# Antibody contacts on a helical face of a bacterial transposase

This site on a bacterial transposase posed a problem of mixed chemistry. Nonpolar side chains lay among acidic and basic ones on its helices, beside a short loop with exposed backbone, and any polar group that a binder buried would need a partner in place of water. All structures and binding effects here were predicted by a model, and none should be taken as an experimental finding.

Target sequence: MSRLGRPSKYSDEFKRDAVELVFSTGRPINQVARELGLSHETLRNWVRAAKQQAEVGDGAEAEAADKDAELARLRKRVAELETEKEILRKAAAYFAQEMDR

Starting antibody Fv: VH: QITLKESGPTLVKPTQTLTLTCTVSGFSLTSYMVHWIRQPPGKALEWLGVIARLGFTYYNAAFMSRLTITKDNSKNQVVLTMNNMDPVDTATYYCARNKFLDKEPAYWGQGTLVTVSS VL: DIQMTQSPSSLSASVGDRVTITCKASQDIEDDLAWYQQKPGKAPKLLIYDADTRATGVPDRFSGSGYGTDFTFTISSLQPEDIATYFCQQVYGSVHTFGQGTKLEIK

Modelled complex:
């Protein structure tokens, strides 16, 4: 829900990849937005939404530079991504079986 | 536990090249960026530069001509190289890791004082 | 590079006082502004990010506000342990500039 009164025209995967590009490259948000054909405000809002999602269930952020908290968040993210890939790989049945765990 | 530790020479002569190593633990250099910041004694913090997760580097324009930041992800090391040192470059040098999904240096090393004099 | 102008450069206040420090950016940086506390001989500590959000473990007496070019950092009731130098930093661009600092002393 990126705009008032209108469905987003961007997939969730595209939004995640755009946010990832900002942090993996260290480029300013306005530059990444320009490169992807997005408004600066649109990408900034996606970045903020990602930050809020990633912080769910973690109140100990000053000490959470703690490796265990980071690993838990990353494992959750990996599980979400594996579920999405499972749908795409239905012809490879044994991969689907291994990803359900 | 996240730690960063700066190491290298504490005394260099004018015109020499400074090389400082930031050794990190408790996180992966493939997941976070690392900044270098310095502070001359009694003076303000000066941001020097950053190396991002994918190895892109950005430098303060005032230092760009003499500054290189590199890393080795497998060794957990980030290296600052600064050429042509001058006594005005005497400062405490810090490395720092960004906040998760943000850019602010949130986890800092203890710093190392580098003195530039004959 | 974006310049950050911090005021005042030094400040004396009494325990219990409300302390206010400002930063002005040379261009619009939205809310990409952080505040740091640095005690003598120590590395800086992140207090506020995104202009108004306290980092975890930072006492409620510390707060920030602002958007665009004008930013304010406030200590609502000064405590003795708050003696430090305070810095703002913008992280809007790829180069992340600090303000010159504000040295806070107790009267």
């Amino acid at each position: 829900m990126s705009r008032l009164g209108r469905p987003s025209k961007y997939s969730d995967e595209f939004k995640r990849d755009a946010v990832e590009l900002v942090f993996s490259t260290g480029r300013p948000i306005n530059q990444v937005a320009r490169e992807l054909g997005l408004s600066h405000e649109t990408l900034r809002n996606w970045v903020r939404a990602a930050k809020q999602q990633a912080e769910v269930g973690d109140g100990a952020e000053a000490e959470a530079a703690d490796k265990d908290a980071e690993l838990a968040r990353l494992r959750k993210r990996v599980a979400e991504l594996e579920t999405e890939k499972e749908i795409l790989r239905k012809a490879a049945a044994y991969f689907a079986q291994e990803m359900d765990r | 536990q996240i730690t960063l530790k700066e190491s290298g020479p504490t005394l260099v002569k004018p015109t020499q090249t400074l090389t400082l190593t930031c050794t990190v633990s408790g996180f992966s250099l493939t997941s976070y960026m690392v900044h270098w910041i310095r502070q001359p004694p009694g003076k303000a913090l000066e941001w020097l530069g950053v190396i991002a997760r994918l190895g892109f580097t950005y430098y303060n324009a005032a230092f760009m001509s003499r500054l290189t930041i590199t890393k080795d992800n497998s060794k957990n090391q980030v290296v600052l190289t600064m050429n042509n040192m001058d006594p005005v470059d005497t400062a405490t040098y810090y490395c720092a890791r960004n906040k998760f999904l943000d850019k602010e240096p949130a986890y800092w090393g203890q710093g190392t004082l580098v003195t530039v004099s004959s | 590079d974006i310049q950050m102008t911090q005021s005042p450069s030094s400040l004396s206040a009494s325990v219990g006082d409300r302390v206010t420090i400002t930063c002005k950016a040379s261009q619009d940086i939205e809310d990409d502004l952080a505040w740091y506390q640095q005690k003598p001989g120590k590395a800086p500590k992140l207090l506020i990010y995104d202009a108004d959000t306290r980092a975890t473990g930072v006492p409620d007496r510390f707060s920030g506000s602002g958007y665009g070019t004008d930013f304010t950092f406030t200590i609502s009731s000064l405590q003795p342990e708050d003696i430090a130098t305070y810095f703002c930093q913008q992280v809007y661009g790829s180069v992340h500039t600090f303000g010159q600092g504000t040295k806070l002393e107790i009267k």

H: and L: mark the antibody's heavy and light chains, numbered sequentially, and target residues carry no prefix. Each mutant was made from the parent sequence, the best design up to that point.

At the start, CDR-H2 lay along Ser24, Thr25 and Gly26, while CDR-H3 reached Phe23 and the helix bearing Ala50, Lys51 and Ala54. Acidic light-chain residues faced Arg44, Arg48 and Lys51.

## The target loop and its neighbouring helices

The first mutant changed H:tyrosine 58 to serine and L:aspartate 50 to glutamate. H:Tyr58 had hydrogen-bonded to the Thr25 backbone and rested on Gly26, while L:Asp50 formed salt bridges with Arg48 and Lys51. Under these changes, interaction with the target was predicted to be disfavoured. No reliable pose emerged, so the contacts offered no explanation.

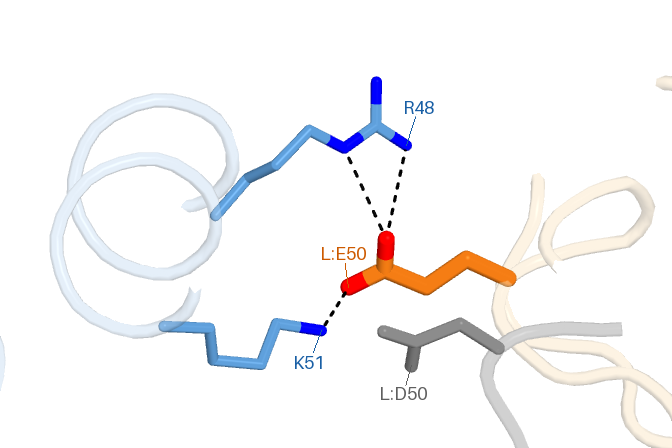
L:aspartate 50 to glutamate beside Arg48 and Lys51, with the old side chain gray, the new one orange and target residues blue. Dashes in these pictures mark polar contacts in a single prediction; only those that persist from model to model count as bonds in the text.

Changing H:leucine 101 to tyrosine replaced a CDR-H3 side chain that lay against Phe23, Ala50 and Lys51. This improved predicted binding, and the mutant became the parent sequence. H:Tyr101 kept those contacts, added Val19 and Ala54, and hydrogen-bonded to Glu20. In the shifted pose, H:Met33 reached Phe23 and H:Phe100 drew back from Ala54. The ring probably covered more nonpolar surface while its hydroxyl suited the acidic edge.

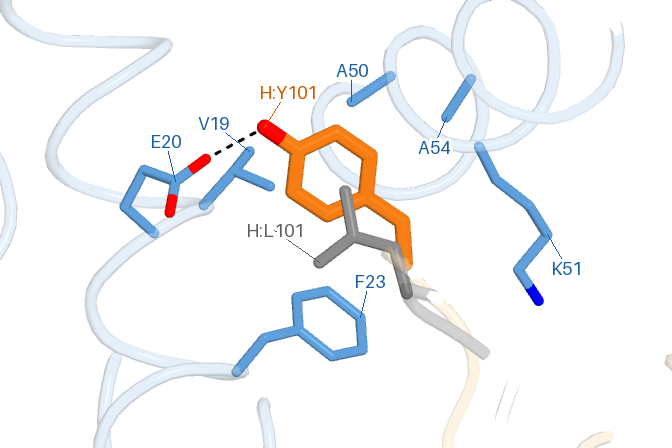
H:leucine 101 to tyrosine among Val19, Glu20, Phe23, Ala50, Lys51 and Ala54.

H:tyrosine 32 to arginine came with L:aspartate 31 to tyrosine. H:Tyr32 had only grazed Asp58, whereas L:Asp31, in CDR-L1, paired with Arg44 and Arg48. The resulting binder was expected to grip less firmly than the parent sequence. H:Arg32 found no lasting partner, and L:Tyr31 lay against both target arginines, hydrogen-bonding to the Arg44 backbone. The pose moved and Lys51 traded H:Asp102 for H:Glu104, a rearrangement either change could have caused.

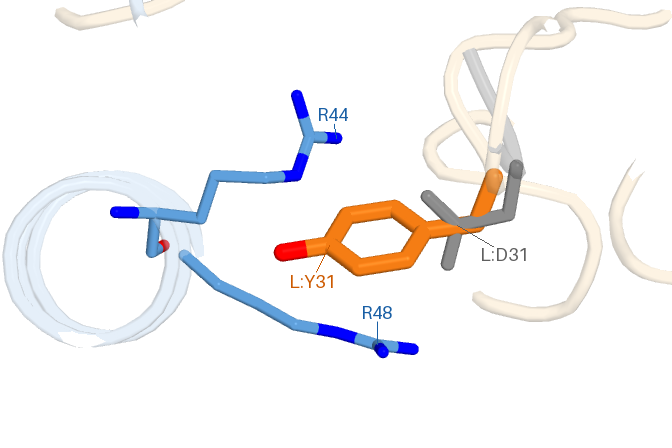
L:aspartate 31 to tyrosine beside Arg44 and Arg48.

H:tyrosine 58 to aspartate and H:tyrosine 101 to phenylalanine altered the residues hydrogen-bonded to the Thr25 backbone and Glu20, respectively. On the prediction, I called this pair a loser for binding by a wide margin. The model could not place the mutant confidently. Losing both hydroxyls may have mattered, but their effects were not separated.

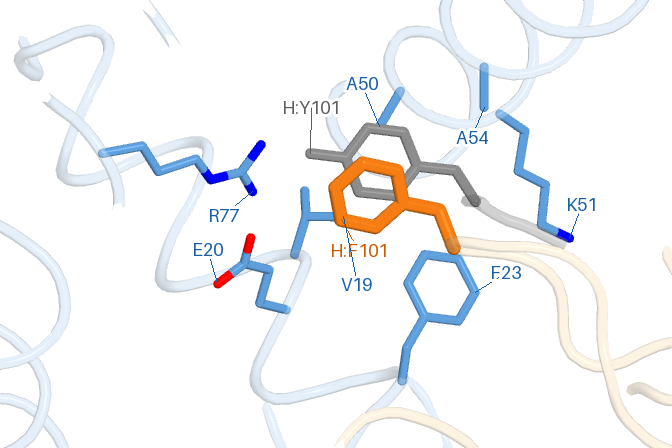
H:tyrosine 101 to phenylalanine with Val19, Glu20, Phe23, Ala50, Lys51 and Ala54.

## The surroundings of Glu20, Phe23 and Lys51

H:arginine 53 to glutamine was combined with H:aspartate 102 to histidine. H:Arg53 had formed a salt bridge with Glu20, and H:Asp102 one with Lys51, though it also sat near the like-charged Glu55. Predicted affinity showed an improvement, and both changes were carried forward. H:Gln53 made a backbone-to-backbone hydrogen bond with Ser24, while H:His102 stayed against Lys51 and hydrogen-bonded to Glu55. Relief of charge repulsion plausibly helped, as might new light-chain contacts with Gly26, Arg44 and Arg48.

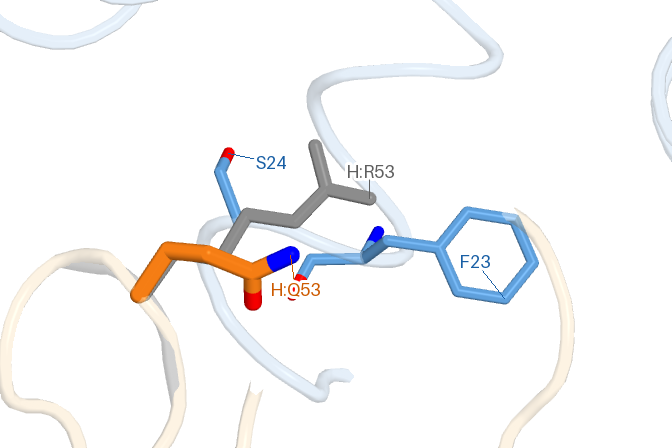
H:arginine 53 to glutamine near Phe23 and Ser24, with the old binder laid onto the new pose.

H:alanine 52 to leucine enlarged a residue touching Thr25, and H:tyrosine 101 to glycine removed the ring spanning Phe23 and Ala50. By the model's reckoning, this mutant bound far more weakly than the parent sequence. Without a dependable pose, crowding at Thr25 and an emptied patch around Phe23 remained conjectures.

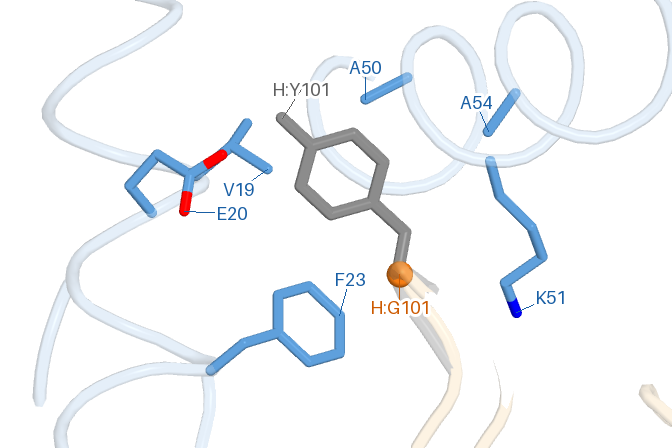
H:tyrosine 101 to glycine near Glu20, Phe23, Ala50 and Lys51, with the mutant laid onto the earlier pose.

H:phenylalanine 100 to lysine and H:lysine 103 to phenylalanine swapped two CDR-H3 side chains. H:Phe100 had merely brushed Glu20 and Ala54, while H:Lys103 touched Phe23 and hydrogen-bonded to the Arg27 backbone. Under the swap, the modelled interaction was favoured, and both changes were kept. The pose shifted, with H:Lys100 pairing with Glu20 and H:Phe103 settling against Val22, Phe23 and Ile29. Each side chain seemed better matched to its surroundings, though neither was tested alone.

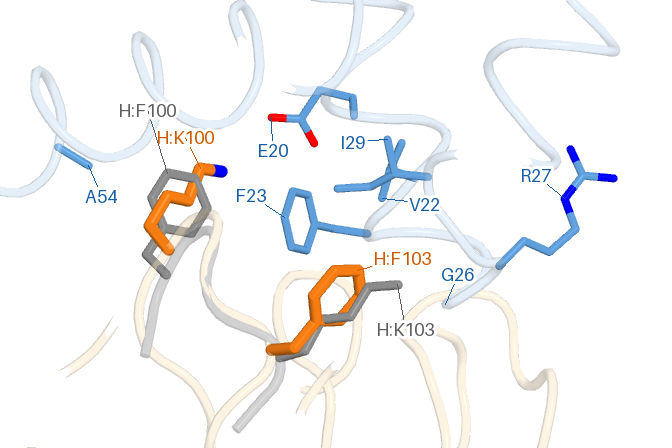
H:lysine 103 to phenylalanine and H:phenylalanine 100 to lysine with Glu20, Val22, Phe23, Arg27, Ile29 and Ala54.

## The interface rim and the heavy-chain loops

H:serine 31 to asparagine and L:aspartate 52 to serine changed residues with no persistent target contact. They did essentially nothing to predicted binding, and the parent sequence stayed. Neither replacement engaged the target, which probably explained the indifference.

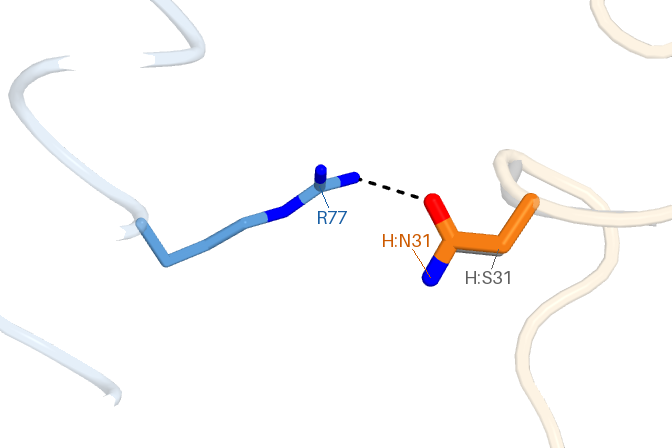
H:serine 31 to asparagine with Arg77, the old binder overlaid on the new pose.

H:phenylalanine 56 to histidine accompanied H:lysine 99 to asparagine. H:Phe56 had rested on Thr25, and H:Lys99 had paired with Glu55 and Asp58. The mutant was predicted to grip about as firmly as the parent sequence and was not adopted. H:His56 still covered Thr25, but H:Asn99 lost both salt bridges, suggesting that they added little net stability.

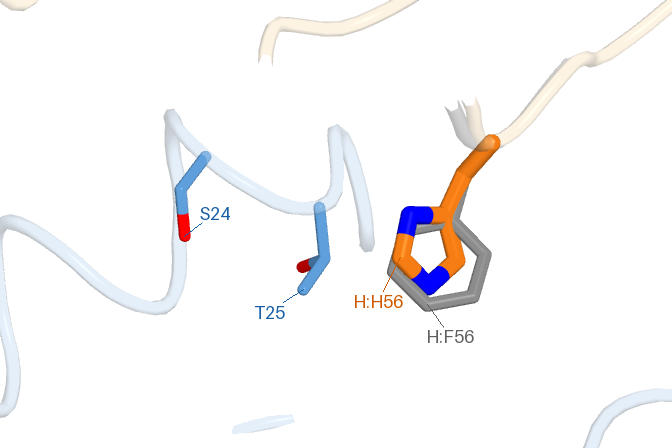
H:phenylalanine 56 to histidine beside Ser24 and Thr25, the old binder overlaid on the new pose.

H:tyrosine 101 to leucine and H:histidine 102 to serine replaced the hydrogen-bond partners of Glu20 and Glu55. I called the pair neutral for predicted binding, and neither change was kept. H:Leu101 touched only Phe23, Ala50 and Lys51, while H:Ser102 hydrogen-bonded to Lys51. That bond, or the since-remodelled loop, may have offset leucine's earlier disadvantage.

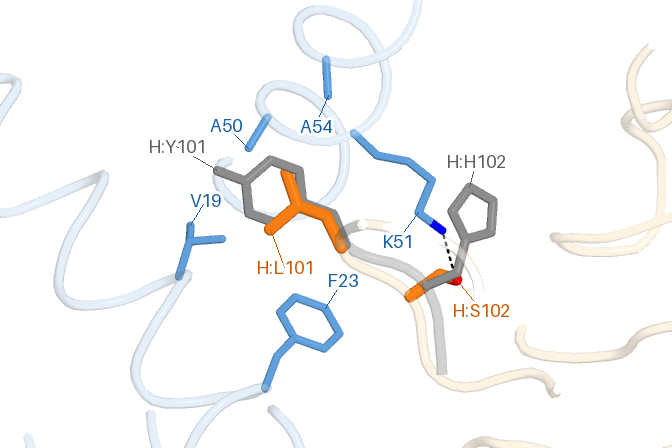
H:tyrosine 101 to leucine and H:histidine 102 to serine near Phe23, Ala50 and Lys51, the old binder overlaid on the new pose.

H:tyrosine 101 to asparagine, made alone, replaced the ring that reached from Val19 and Glu20 across to Ala54. Computed affinity showed a decline from the parent sequence. H:Asn101 touched Phe23 and Ala50 and hydrogen-bonded to the latter's backbone, while H:His102 lost its bond to Glu55. A short polar side chain apparently covered this largely nonpolar patch too poorly.

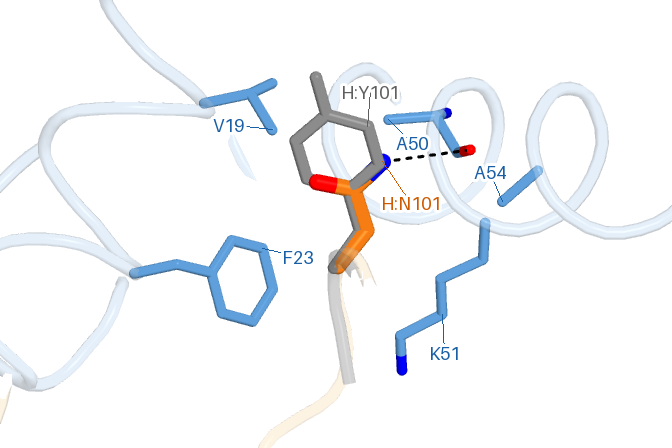
H:tyrosine 101 to asparagine near Val19, Phe23 and Ala50, the old binder overlaid on the new pose.

H:serine 31 to asparagine was then made by itself, at a CDR-H1 position lacking a steady partner. By the model's reckoning, the mutant bound about as well as the parent sequence, which was retained. Asparagine likewise made no lasting contact.

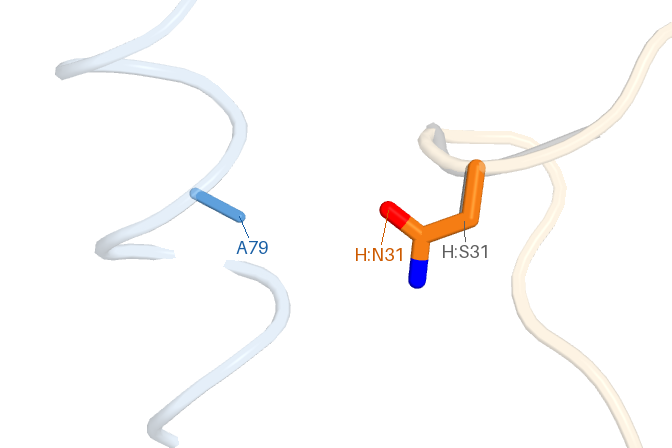
H:serine 31 to asparagine with Ala79, the old binder overlaid on the new pose.

H:phenylalanine 56 to leucine came with H:lysine 100 to glycine. H:Phe56 had touched Thr25, while H:Lys100 paired with Glu20 and lay against Ala54. Interaction was predicted to be disfavoured in this mutant. H:Leu56 still met Thr25, but H:Gly100 only skimmed Ala54. Lost contacts or a more flexible CDR-H3 could have been responsible, as could the missing ring in CDR-H2.

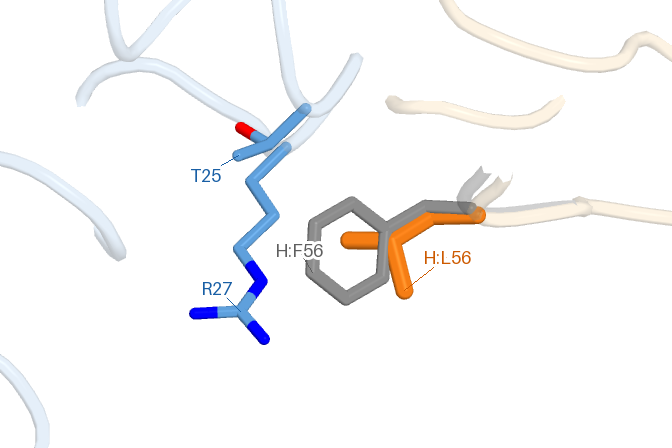
H:phenylalanine 56 to leucine near Thr25 and Arg27, the old binder overlaid on the new pose.

## CDR-H3 and the light-chain side

H:asparagine 98 to proline was paired with L:aspartate 31 to tyrosine. H:Asn98 had no regular target contact, and L:Asp31 bridged Arg44 and Arg48. Together the changes improved modelled binding and entered the parent sequence. H:Pro98 also stayed off the target, L:Tyr31 hydrogen-bonded to Arg48, and H:His102 lost its bond to Glu55. These contacts did not explain the gain. Proline may have stiffened CDR-H3, while the tyrosine's share was unclear, since it had also appeared in a mutant that fared worse.

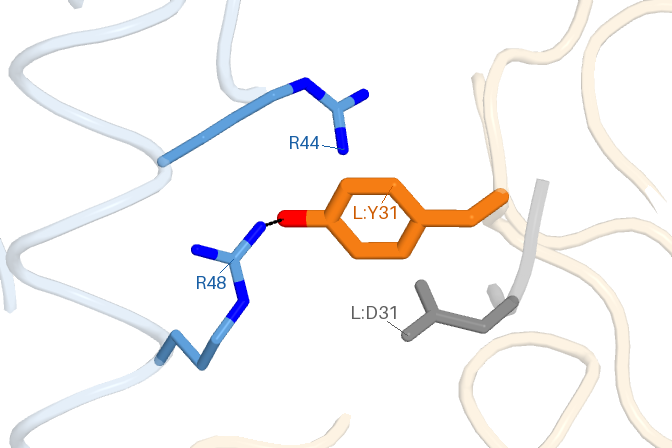
L:aspartate 31 to tyrosine with Arg44 and Arg48.

H:tyrosine 101 to arginine replaced the ring contacting Phe23, Glu20 and their neighbours, and L:tyrosine 49 to leucine altered a framework residue that scarcely reached Glu55. This yielded a binder expected to grip far less firmly. H:Arg101 kept only Phe23, and L:Leu49 brushed Lys51 and Glu55. The shifted pose gained salt bridges elsewhere but parted H:Met33 from Phe23 and H:Phe103 from Ile29. Charge on the nonpolar patch seemed the likelier cause, although it was not isolated.

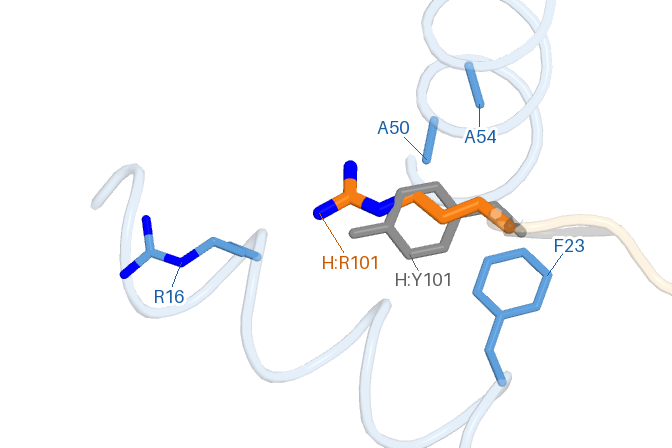
H:tyrosine 101 to arginine with Arg16, Phe23, Ala50 and Ala54, the old binder overlaid on the new pose.

L:serine 94 to leucine changed a CDR-L3 residue resting on Pro28. I judged it neutral for predicted binding, and serine stayed. Leucine touched the same proline, while L:Tyr31 lost its bond to Arg48. The extra bulk apparently found no new partner.

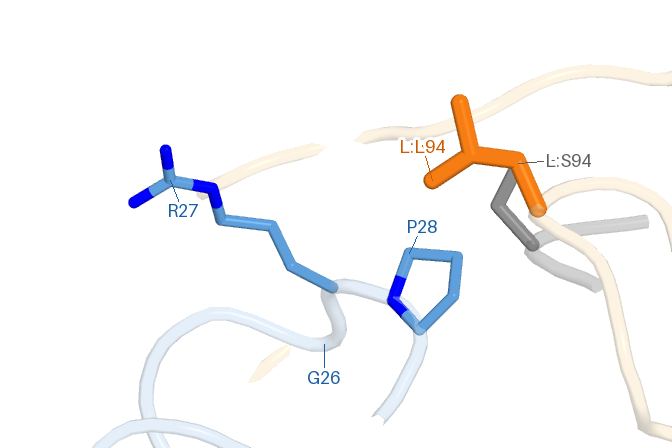
L:serine 94 to leucine beside Gly26, Arg27 and Pro28.

H:glutamine 53 to arginine came with H:lysine 100 to proline. H:Gln53 had held the Ser24 backbone, and H:Lys100 by then touched only Ala54. Predicted affinity showed no real departure from the parent sequence, which stood. H:Arg53 kept the backbone bond, added another hydrogen bond to Ser24 and regained Glu20, while H:Pro100 still met Ala54. Lysine thus appeared replaceable here, unless arginine compensated for it.

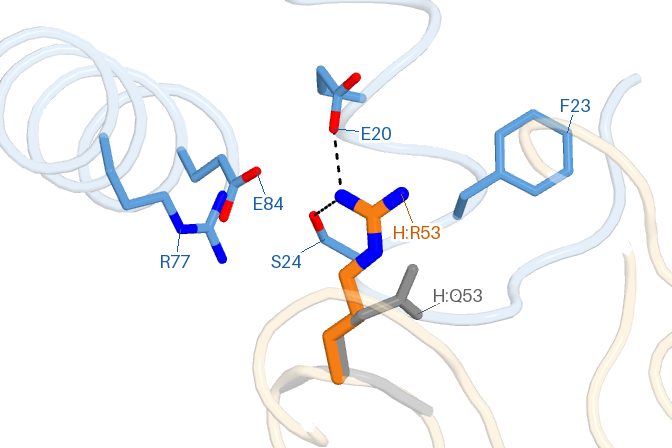
H:glutamine 53 to arginine near Glu20, Phe23 and Ser24, the old binder overlaid on the new pose.

H:tyrosine 101 to leucine and L:tyrosine 31 to aspartate restored starting residues in place of the hydrogen-bond partners of Glu20 and Arg48. The model reckoned this a weaker binder than the parent sequence. The pose moved, and L:Asp31 recovered its salt bridges with Arg44 and Arg48, but H:Leu101 missed Val19, Glu20 and Ala54. Reduced packing probably contributed, though leucine had been tolerated alongside H:Ser102.

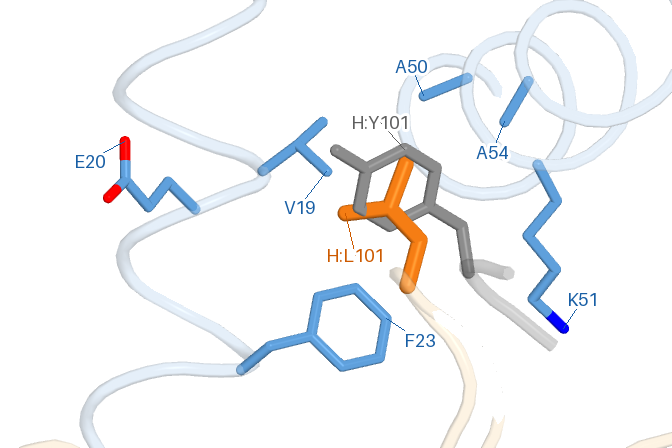
H:tyrosine 101 to leucine among Val19, Glu20, Phe23, Ala50, Lys51 and Ala54.

## The whole interface

The best design carried H:Gln53, H:Pro98, H:Lys100, H:Tyr101, H:His102, H:Phe103 and L:Tyr31. It was predicted to bind far better than the starting antibody, through a confidently modelled interface.

Final sequence: VH: QITLKESGPTLVKPTQTLTLTCTVSGFSLTSYMVHWIRQPPGKALEWLGVIAQLGFTYYNAAFMSRLTITKDNSKNQVVLTMNNMDPVDTATYYCARPKKYHFEPAYWGQGTLVTVSS VL: DIQMTQSPSSLSASVGDRVTITCKASQDIEYDLAWYQQKPGKAPKLLIYDADTRATGVPDRFSGSGYGTDFTFTISSLQPEDIATYFCQQVYGSVHTFGQGTKLEIK

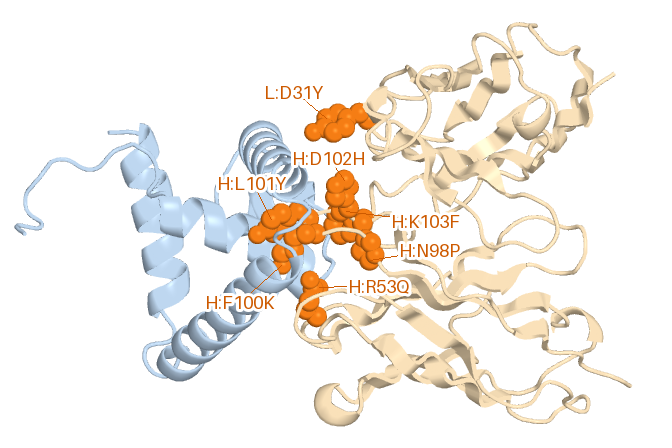
The final complex, with the target pale blue, the binder pale orange and side chains that differ from the start as orange spheres.

The predictions favoured aromatic coverage around Phe23. H:Tyr101 had the clearest support, spanning nonpolar surface while offering a hydroxyl to Glu20. H:Phe103 against Val22 and Ile29, a non-acidic residue at H:102 near Glu55, and H:Pro98 with L:Tyr31 were supported only through paired changes.

Around this centre, the favoured designs kept CDR-H2 backbone bonds to Ser24, the small H:Ala52 on Thr25, and H:Tyr58 bonded to the Thr25 backbone. The acidic L:Glu30, L:Asp32 and L:Asp50 complemented the basic stretch from Arg44 to Lys51, although extra salt bridges were no reliable guide to predicted affinity. H:31, H:99, L:52 and L:94 tolerated the replacements tried.

The predictions argued against a short polar residue at H:101 and, less directly, against glycine, arginine or phenylalanine there. Paired changes also gave reason for caution about glycine at H:100, added bulk at H:52 and replacement of H:Tyr58.